# Fitting a minibinder to a basic surface with nonpolar patches

A surface that mixes arginines and lysines with exposed nonpolar side chains poses a double problem: a binder must cover the greasy parts without stranding charges away from water or a partner. The site studied here, on an archaeal ArnR1-like winged helix-turn-helix domain-containing protein, was of this kind. All structures and binding outcomes below came from computation, and none was measured.

Target sequence: MVKKRSRWELIYDVLKVTYEEKNSKKTRIMQRAYLDWRNFQKYFELLIDKGFIAKCTSIPDNYEITEKGMKLLERLRKVDEIRIVGEMLG

Starting minibinder, 69 residues: QKSRQMFDLILYHDENMPEELMTEKMYKVFAKYVSIFEAAERGELSDKEIVKAMEDFENYAQEELRKHQ

Backbone model:
Amino acid sequence: MVKKRSRWELIYDVLKVTYEEKNSKKTRIMQRAYLDWRNFQKYFELLIDKGFIAKCTSIPDNYEITEKGMKLLERLRKVDEIRIVGEMLG
Amino acid sequence: QKSRQMFDLILYHDENMPEELMTEKMYKVFAKYVSIFEAAERGELSDKEIVKAMEDFENYAQEELRKHQ
């Protein structure tokens, strides 16, 4: 039985890969996020539409994380760490 | 359908919450509501329970924002 990643996990993975690549073609990001193209398109378009990912101005067909996207990625990373570690402030 | 609305609400506040309010306590609150959202995606909550959770989250977020200003 294969568990599906939640929407939060998928958004996190796509943002993380885009950040790690610095700038990258869409297909490279998709491959590293381990998504089929239909699911990937859905989440990638969402991230572009909301301004978390943008086309590079200097490199054709490349995408990069925006400052807004960097902020979201860091917040999602911290949230995920809290959920996994289970350490909580009293 | 309600779980999609909850996803959008959490994402909105994650995007827009002032940095000054993003304390460890606030991250714990976000973590709580992301976990509730994931339960909703698994079908473990009724629509009424999802709506209640969204209202609780929104009320908490608005109160923190008011205290900041």

Each step made one swap in the incumbent, the best design so far, and was judged against it.

## Helix 2 beside the target's tryptophan

Step 1 swapped binder Phe37 to Ser, and computed binding went up sharply. The phenyl ring had rested against target Arg7 and Trp8, whereas serine formed a hydrogen bond with Trp8. Binder Glu41 also settled against target Arg7, while binder Asp14 lost contact with target Leu72. A small polar group may have relieved crowding here. Ser37 was carried forward.

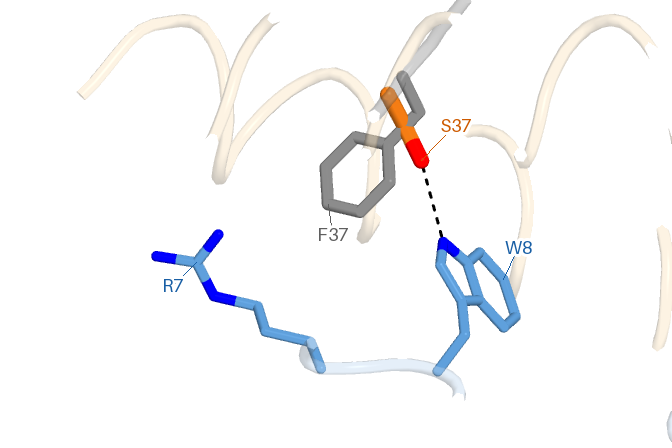
Binder Phe37 to Ser beside target Arg7 and Trp8, with the old side chain gray, the new one orange and target residues blue. The close-ups each come from a single predicted structure, whose polar contacts are dashed; only those that persist from model to model count as bonds in the text.

## The loop between helices 1 and 2

Step 2, binder Pro18 to Gln, was strongly disfavored by the calculation. Proline had only grazed target Arg75, yet the variant could not be placed reliably on the target. Because proline restricts the backbone, it may have shaped the loop so that its neighbors could reach that arginine. Pro18 stayed.

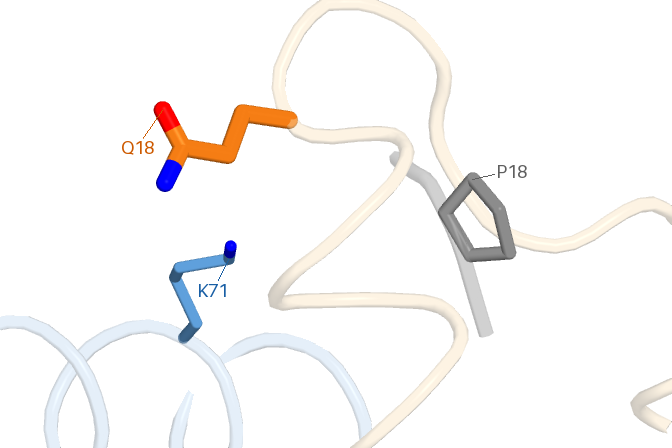
Binder Pro18 to Gln, overlaid on the incumbent's pose, with target Lys71.

In step 3, binder Glu19 to Trp was predicted to impair binding severely. Glutamate had formed a salt bridge with target Arg75, which a neutral indole cannot do. Lost charge or added bulk could have been responsible, but there was no dependable model of the new complex to inspect. The swap was dropped.

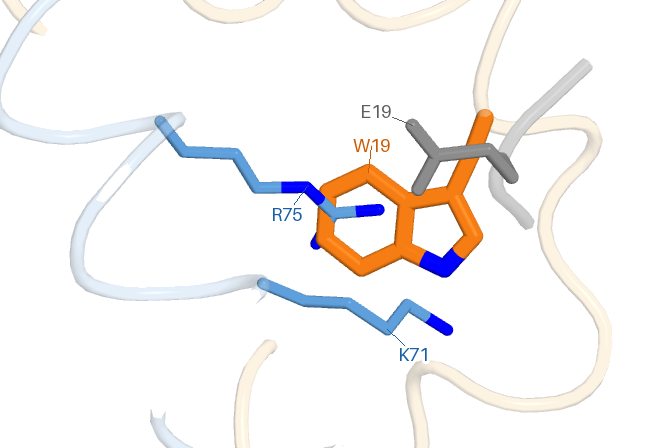
Binder Glu19 to Trp, superimposed on the incumbent's pose, with target Lys71 and Arg75.

## The helix positions around target Arg7

Step 4 changed binder Arg4 to Glu, and the predicted effect was positive. Early in helix 1, the arginine had lain against target Arg7, bringing like charges together. Glutamate kept that packing and formed a salt bridge with target Lys42, so the swap probably exchanged repulsion for attraction. Elsewhere, binder Ser35 gained a hydrogen bond to target Arg83. This variant became the incumbent.

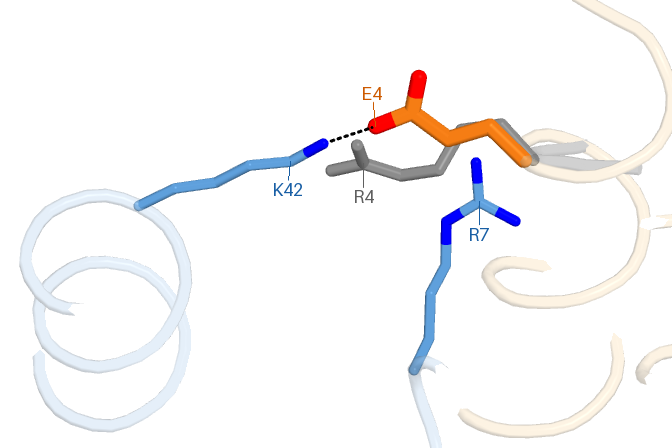
Binder Arg4 to Glu, with target Arg7 and Lys42.

With binder Glu41 to Asn in step 5, computed binding went down steeply. From helix 2, glutamate had packed against target Ser6 and Arg7, hydrogen bonded to the arginine's backbone and paired with its charge. Asparagine is shorter and neutral, so it probably could not maintain this arrangement, and no trustworthy pose emerged. Glu41 was retained.

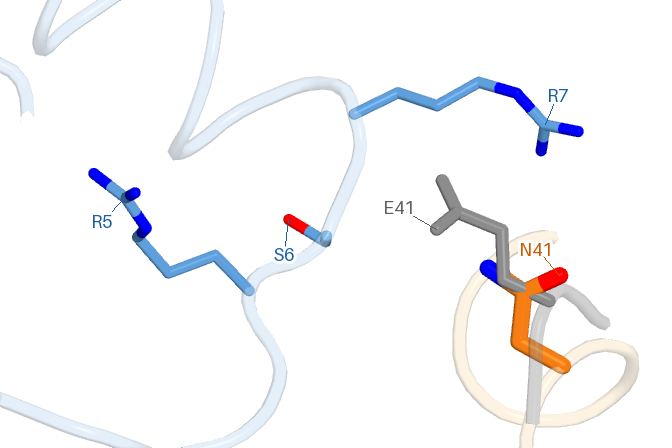
Binder Glu41 to Asn, laid onto the incumbent's pose, with target Arg5, Ser6 and Arg7.

Step 6, binder Glu41 to Asp, was computed to be highly unfavorable. Aspartate kept the salt bridge and backbone hydrogen bond to target Arg7 but no longer touched target Ser6. Packing shifted elsewhere, and binder Glu4 lost its salt bridge to target Lys42, as binder Met17 did its backbone hydrogen bond to target Arg75. Reaching the same partner with a shorter side chain may have pulled the binder out of position. The incumbent stood.

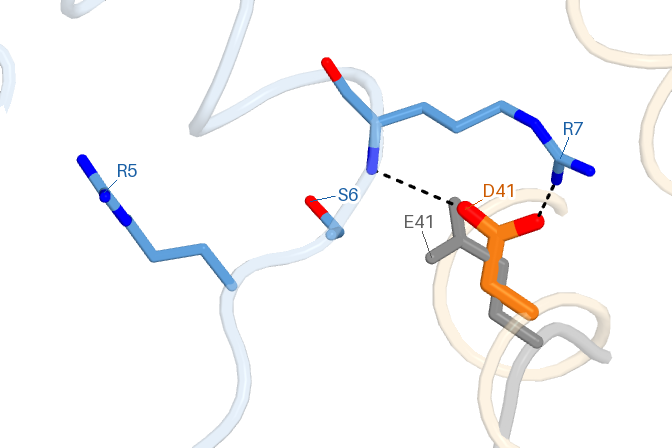
Binder Glu41 to Asp, with target Arg5, Ser6 and Arg7.

For binder Glu41 to Val, step 7, the predicted effect was strongly negative. Valine made only glancing contact with target Arg7, and binder Ser3 lost its hydrogen bond to that residue. Together, the swaps at position 41 suggested that both charge and reach mattered, and glutamate remained.

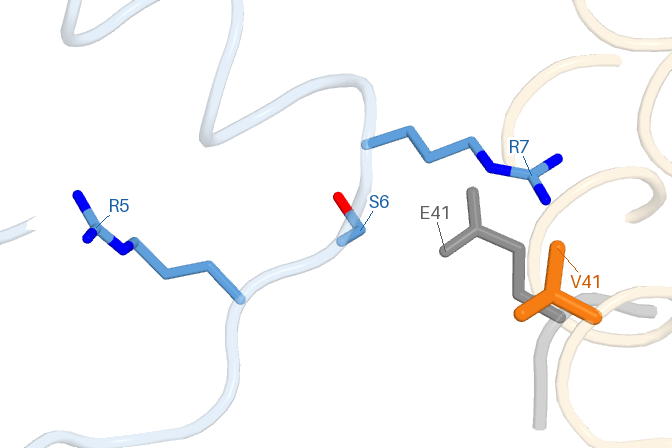
Binder Glu41 to Val, with target Arg5, Ser6 and Arg7.

## The central faces of the helices

The calculation heavily disfavored step 8, binder Leu11 to Lys. This helix 1 leucine had nestled against target Trp8, Lys50 and Leu72, while the lysine variant gave no reliable bound structure. A likely cause was the cost of putting a positive charge in a largely nonpolar spot beside another lysine. Leu11 was kept.

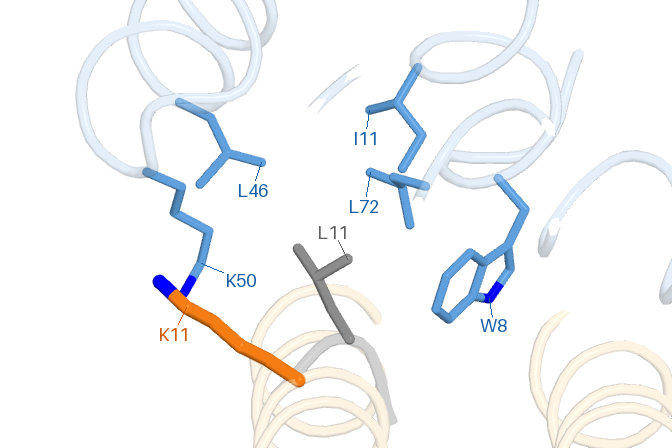
Binder Leu11 to Lys, overlaid on the incumbent's pose, with target Trp8, Ile11, Leu46, Lys50 and Leu72.

Step 9 shortened binder Glu38 to Asp and was predicted to impair binding. Like glutamate, aspartate hydrogen bonded to target Ser6 and formed a salt bridge with target Arg83, and it avoided glutamate's closeness to target Glu9. These local contacts did not explain the decline. Farther off, binder Leu11 gained contact with target Phe52, but binder Met17 lost its hydrogen bond to target Arg75 and binder Ala31 parted from target Arg83, hinting at a shifted fit. The swap was set aside.

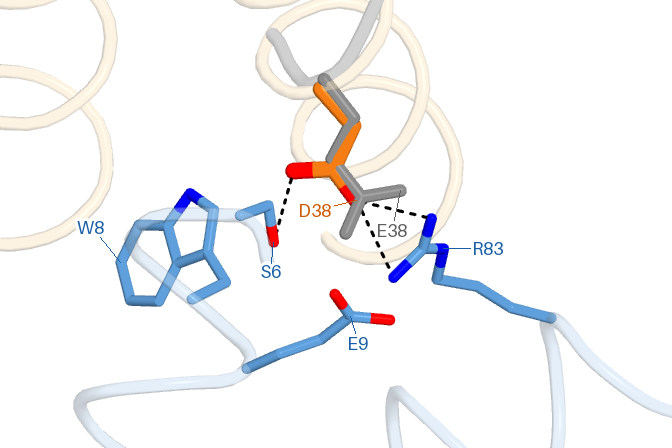
Binder Glu38 to Asp, with target Ser6, Trp8, Glu9 and Arg83.

Binder Asp14 to Leu, step 10, was favored by the calculation. In the incumbent, this helix 1 aspartate had touched only target Arg75, through packing and a backbone hydrogen bond. Leucine preserved both and also reached target Leu72 and Leu76. A hydrocarbon side chain presumably suited those leucines better than a carboxylate, which is costly to remove from water. Leu14 joined the incumbent.

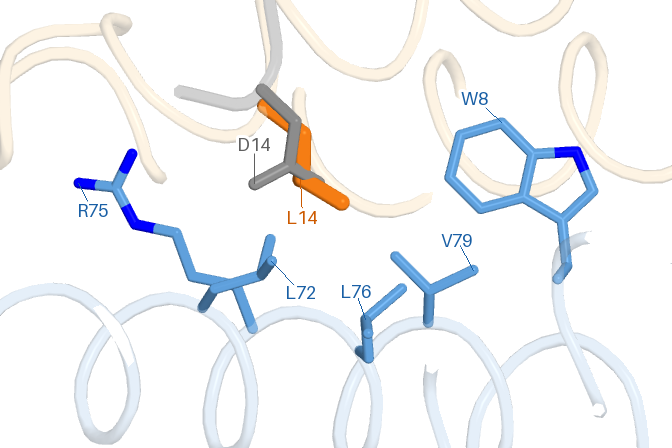
Binder Asp14 to Leu, with target Trp8, Leu72, Arg75, Leu76 and Val79.

## Polar contacts around target Arg75 and Arg83

Step 11, binder Glu19 to Asp, left computed binding about the same. Aspartate maintained the salt bridge to target Arg75 and added one to target Lys71. Set beside the tryptophan result, this suggested that the loop position suited an acid of either length. The incumbent kept Glu19.

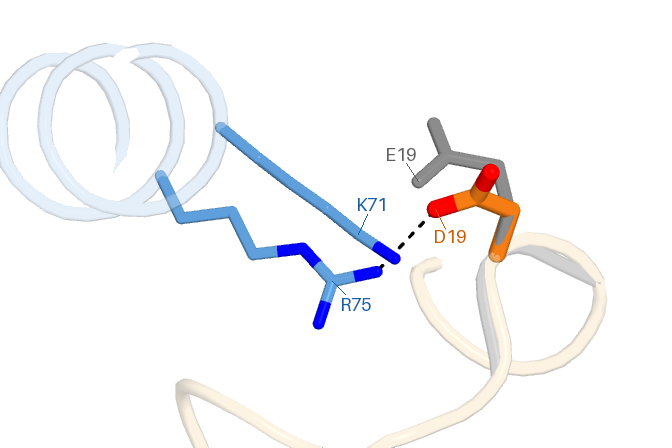
Binder Glu19 to Asp, with target Lys71 and Arg75.

In step 12, binder Glu38 to Ser was computed to be roughly neutral. Serine merely brushed target Ser6 and Trp8, giving up the hydrogen bond to Ser6 and the salt bridge to target Arg83, and binder Ser35 also lost its bond to that arginine. Relief of repulsion from target Glu9 may have offset these losses. Since aspartate had kept the polar contacts and fared worse, they seemed a poor guide at this position. Glu38 stayed.

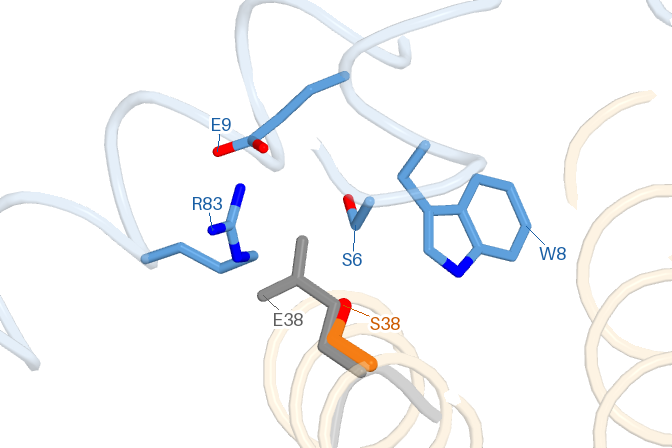
Binder Glu38 to Ser, with target Ser6, Trp8, Glu9 and Arg83.

Step 13 swapped binder Ala31 to Glu, with little predicted effect. Alanine had sat against target Ile82 and Arg83. Glutamate also reached target Val79 and formed a salt bridge with Arg83, while binder Val34 lost contact with that arginine. The new ion pair may only have repaid the cost of shedding water, and the swap was not adopted.

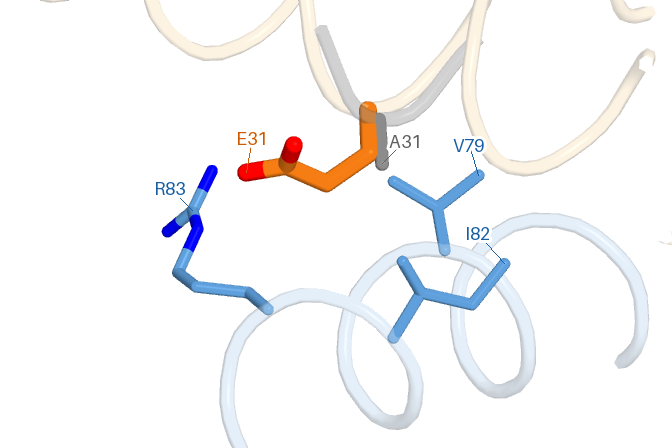
Binder Ala31 to Glu, with target Val79, Ile82 and Arg83.

## The rim of the interface

The calculation was largely indifferent to step 14, binder Ser3 to Ala. Serine had hydrogen bonded to target Arg7, which alanine scarcely touched. At the edge of an interface, water can often replace such a bond, and it may have done so here. Ser3 remained.

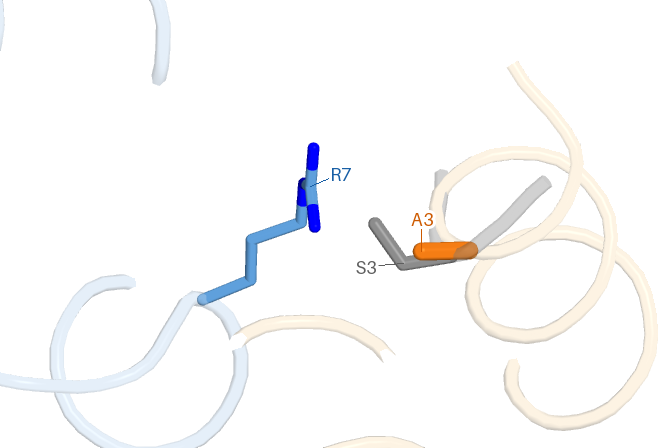
Binder Ser3 to Ala, with target Arg7.

After binder Lys28 to Glu in step 15, computed binding hardly moved. Both side chains leaned on target Ile82 from helix 2, probably through their methylene groups, and reversing the charge created no salt bridge. The incumbent was unchanged.

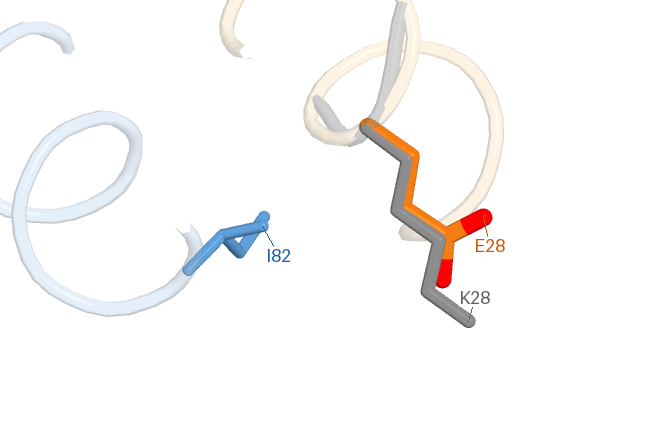
Binder Lys28 to Glu, with target Ile82.

Step 16, binder Lys28 to Arg, was predicted to make no appreciable difference. Arginine lay against target Ile82 just as lysine and glutamate had, suggesting that the sign of the charge mattered little there. Lys28 was retained.

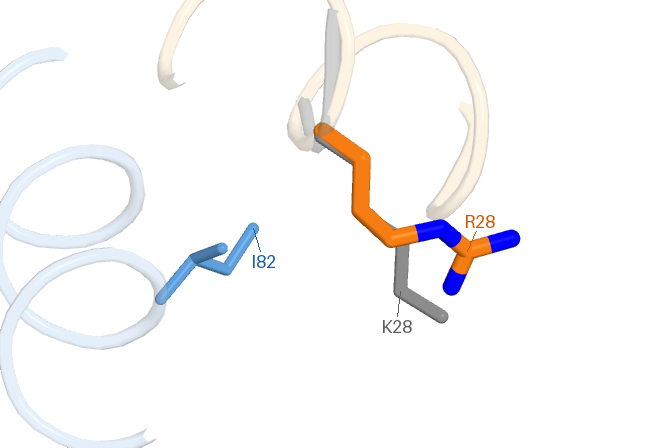
Binder Lys28 to Arg, with target Ile82.

## The interface as a whole

The best design carried Phe37 to Ser, Arg4 to Glu and Asp14 to Leu. Its predicted binding was far better than that of the start, and its interface was modelled with confidence.

Final sequence: QKSEQMFDLILYHLENMPEELMTEKMYKVFAKYVSISEAAERGELSDKEIVKAMEDFENYAQEELRKHQ

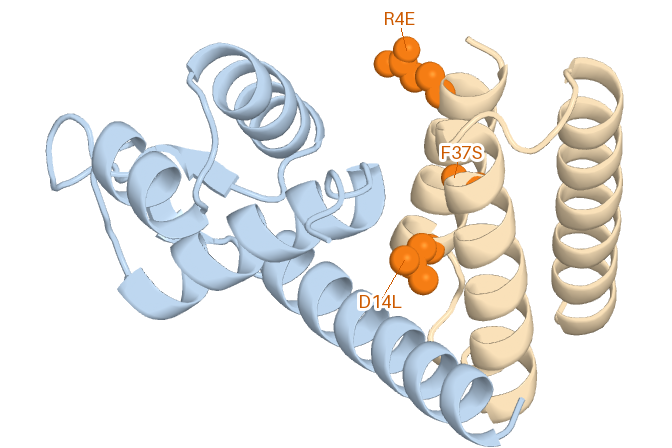
The whole final complex, with the target pale blue, the binder pale orange and the side chains that differ from the start as orange spheres.

The predictions favored a nonpolar center, with leucines at binder positions 11 and 14 covering target Trp8, Leu72 and Leu76. In the model, binder Phe7, Ile10 and Val34 also surrounded target Trp8, and binder Tyr27 lay along the target helix from Arg75 to Ile82, although no swap tested these positions.

Around that center, they favored acids facing the target's basic residues: a full-length glutamate at binder position 41 for target Arg7, glutamate at 4 for target Lys42, and either acid at 19 for target Arg75. They also preferred a small polar serine at binder position 37 and proline at 18. Binder positions 3, 28 and 31 tolerated the swaps tried, and 38 accepted serine but not aspartate.

By these predictions, a binder should avoid a bulky ring at 37, positive charge at 4 or 11, a carboxylate at 14, loss of the loop's proline, tryptophan in place of the loop acid at 19, and a shorter side chain at 41, even one with the same charge.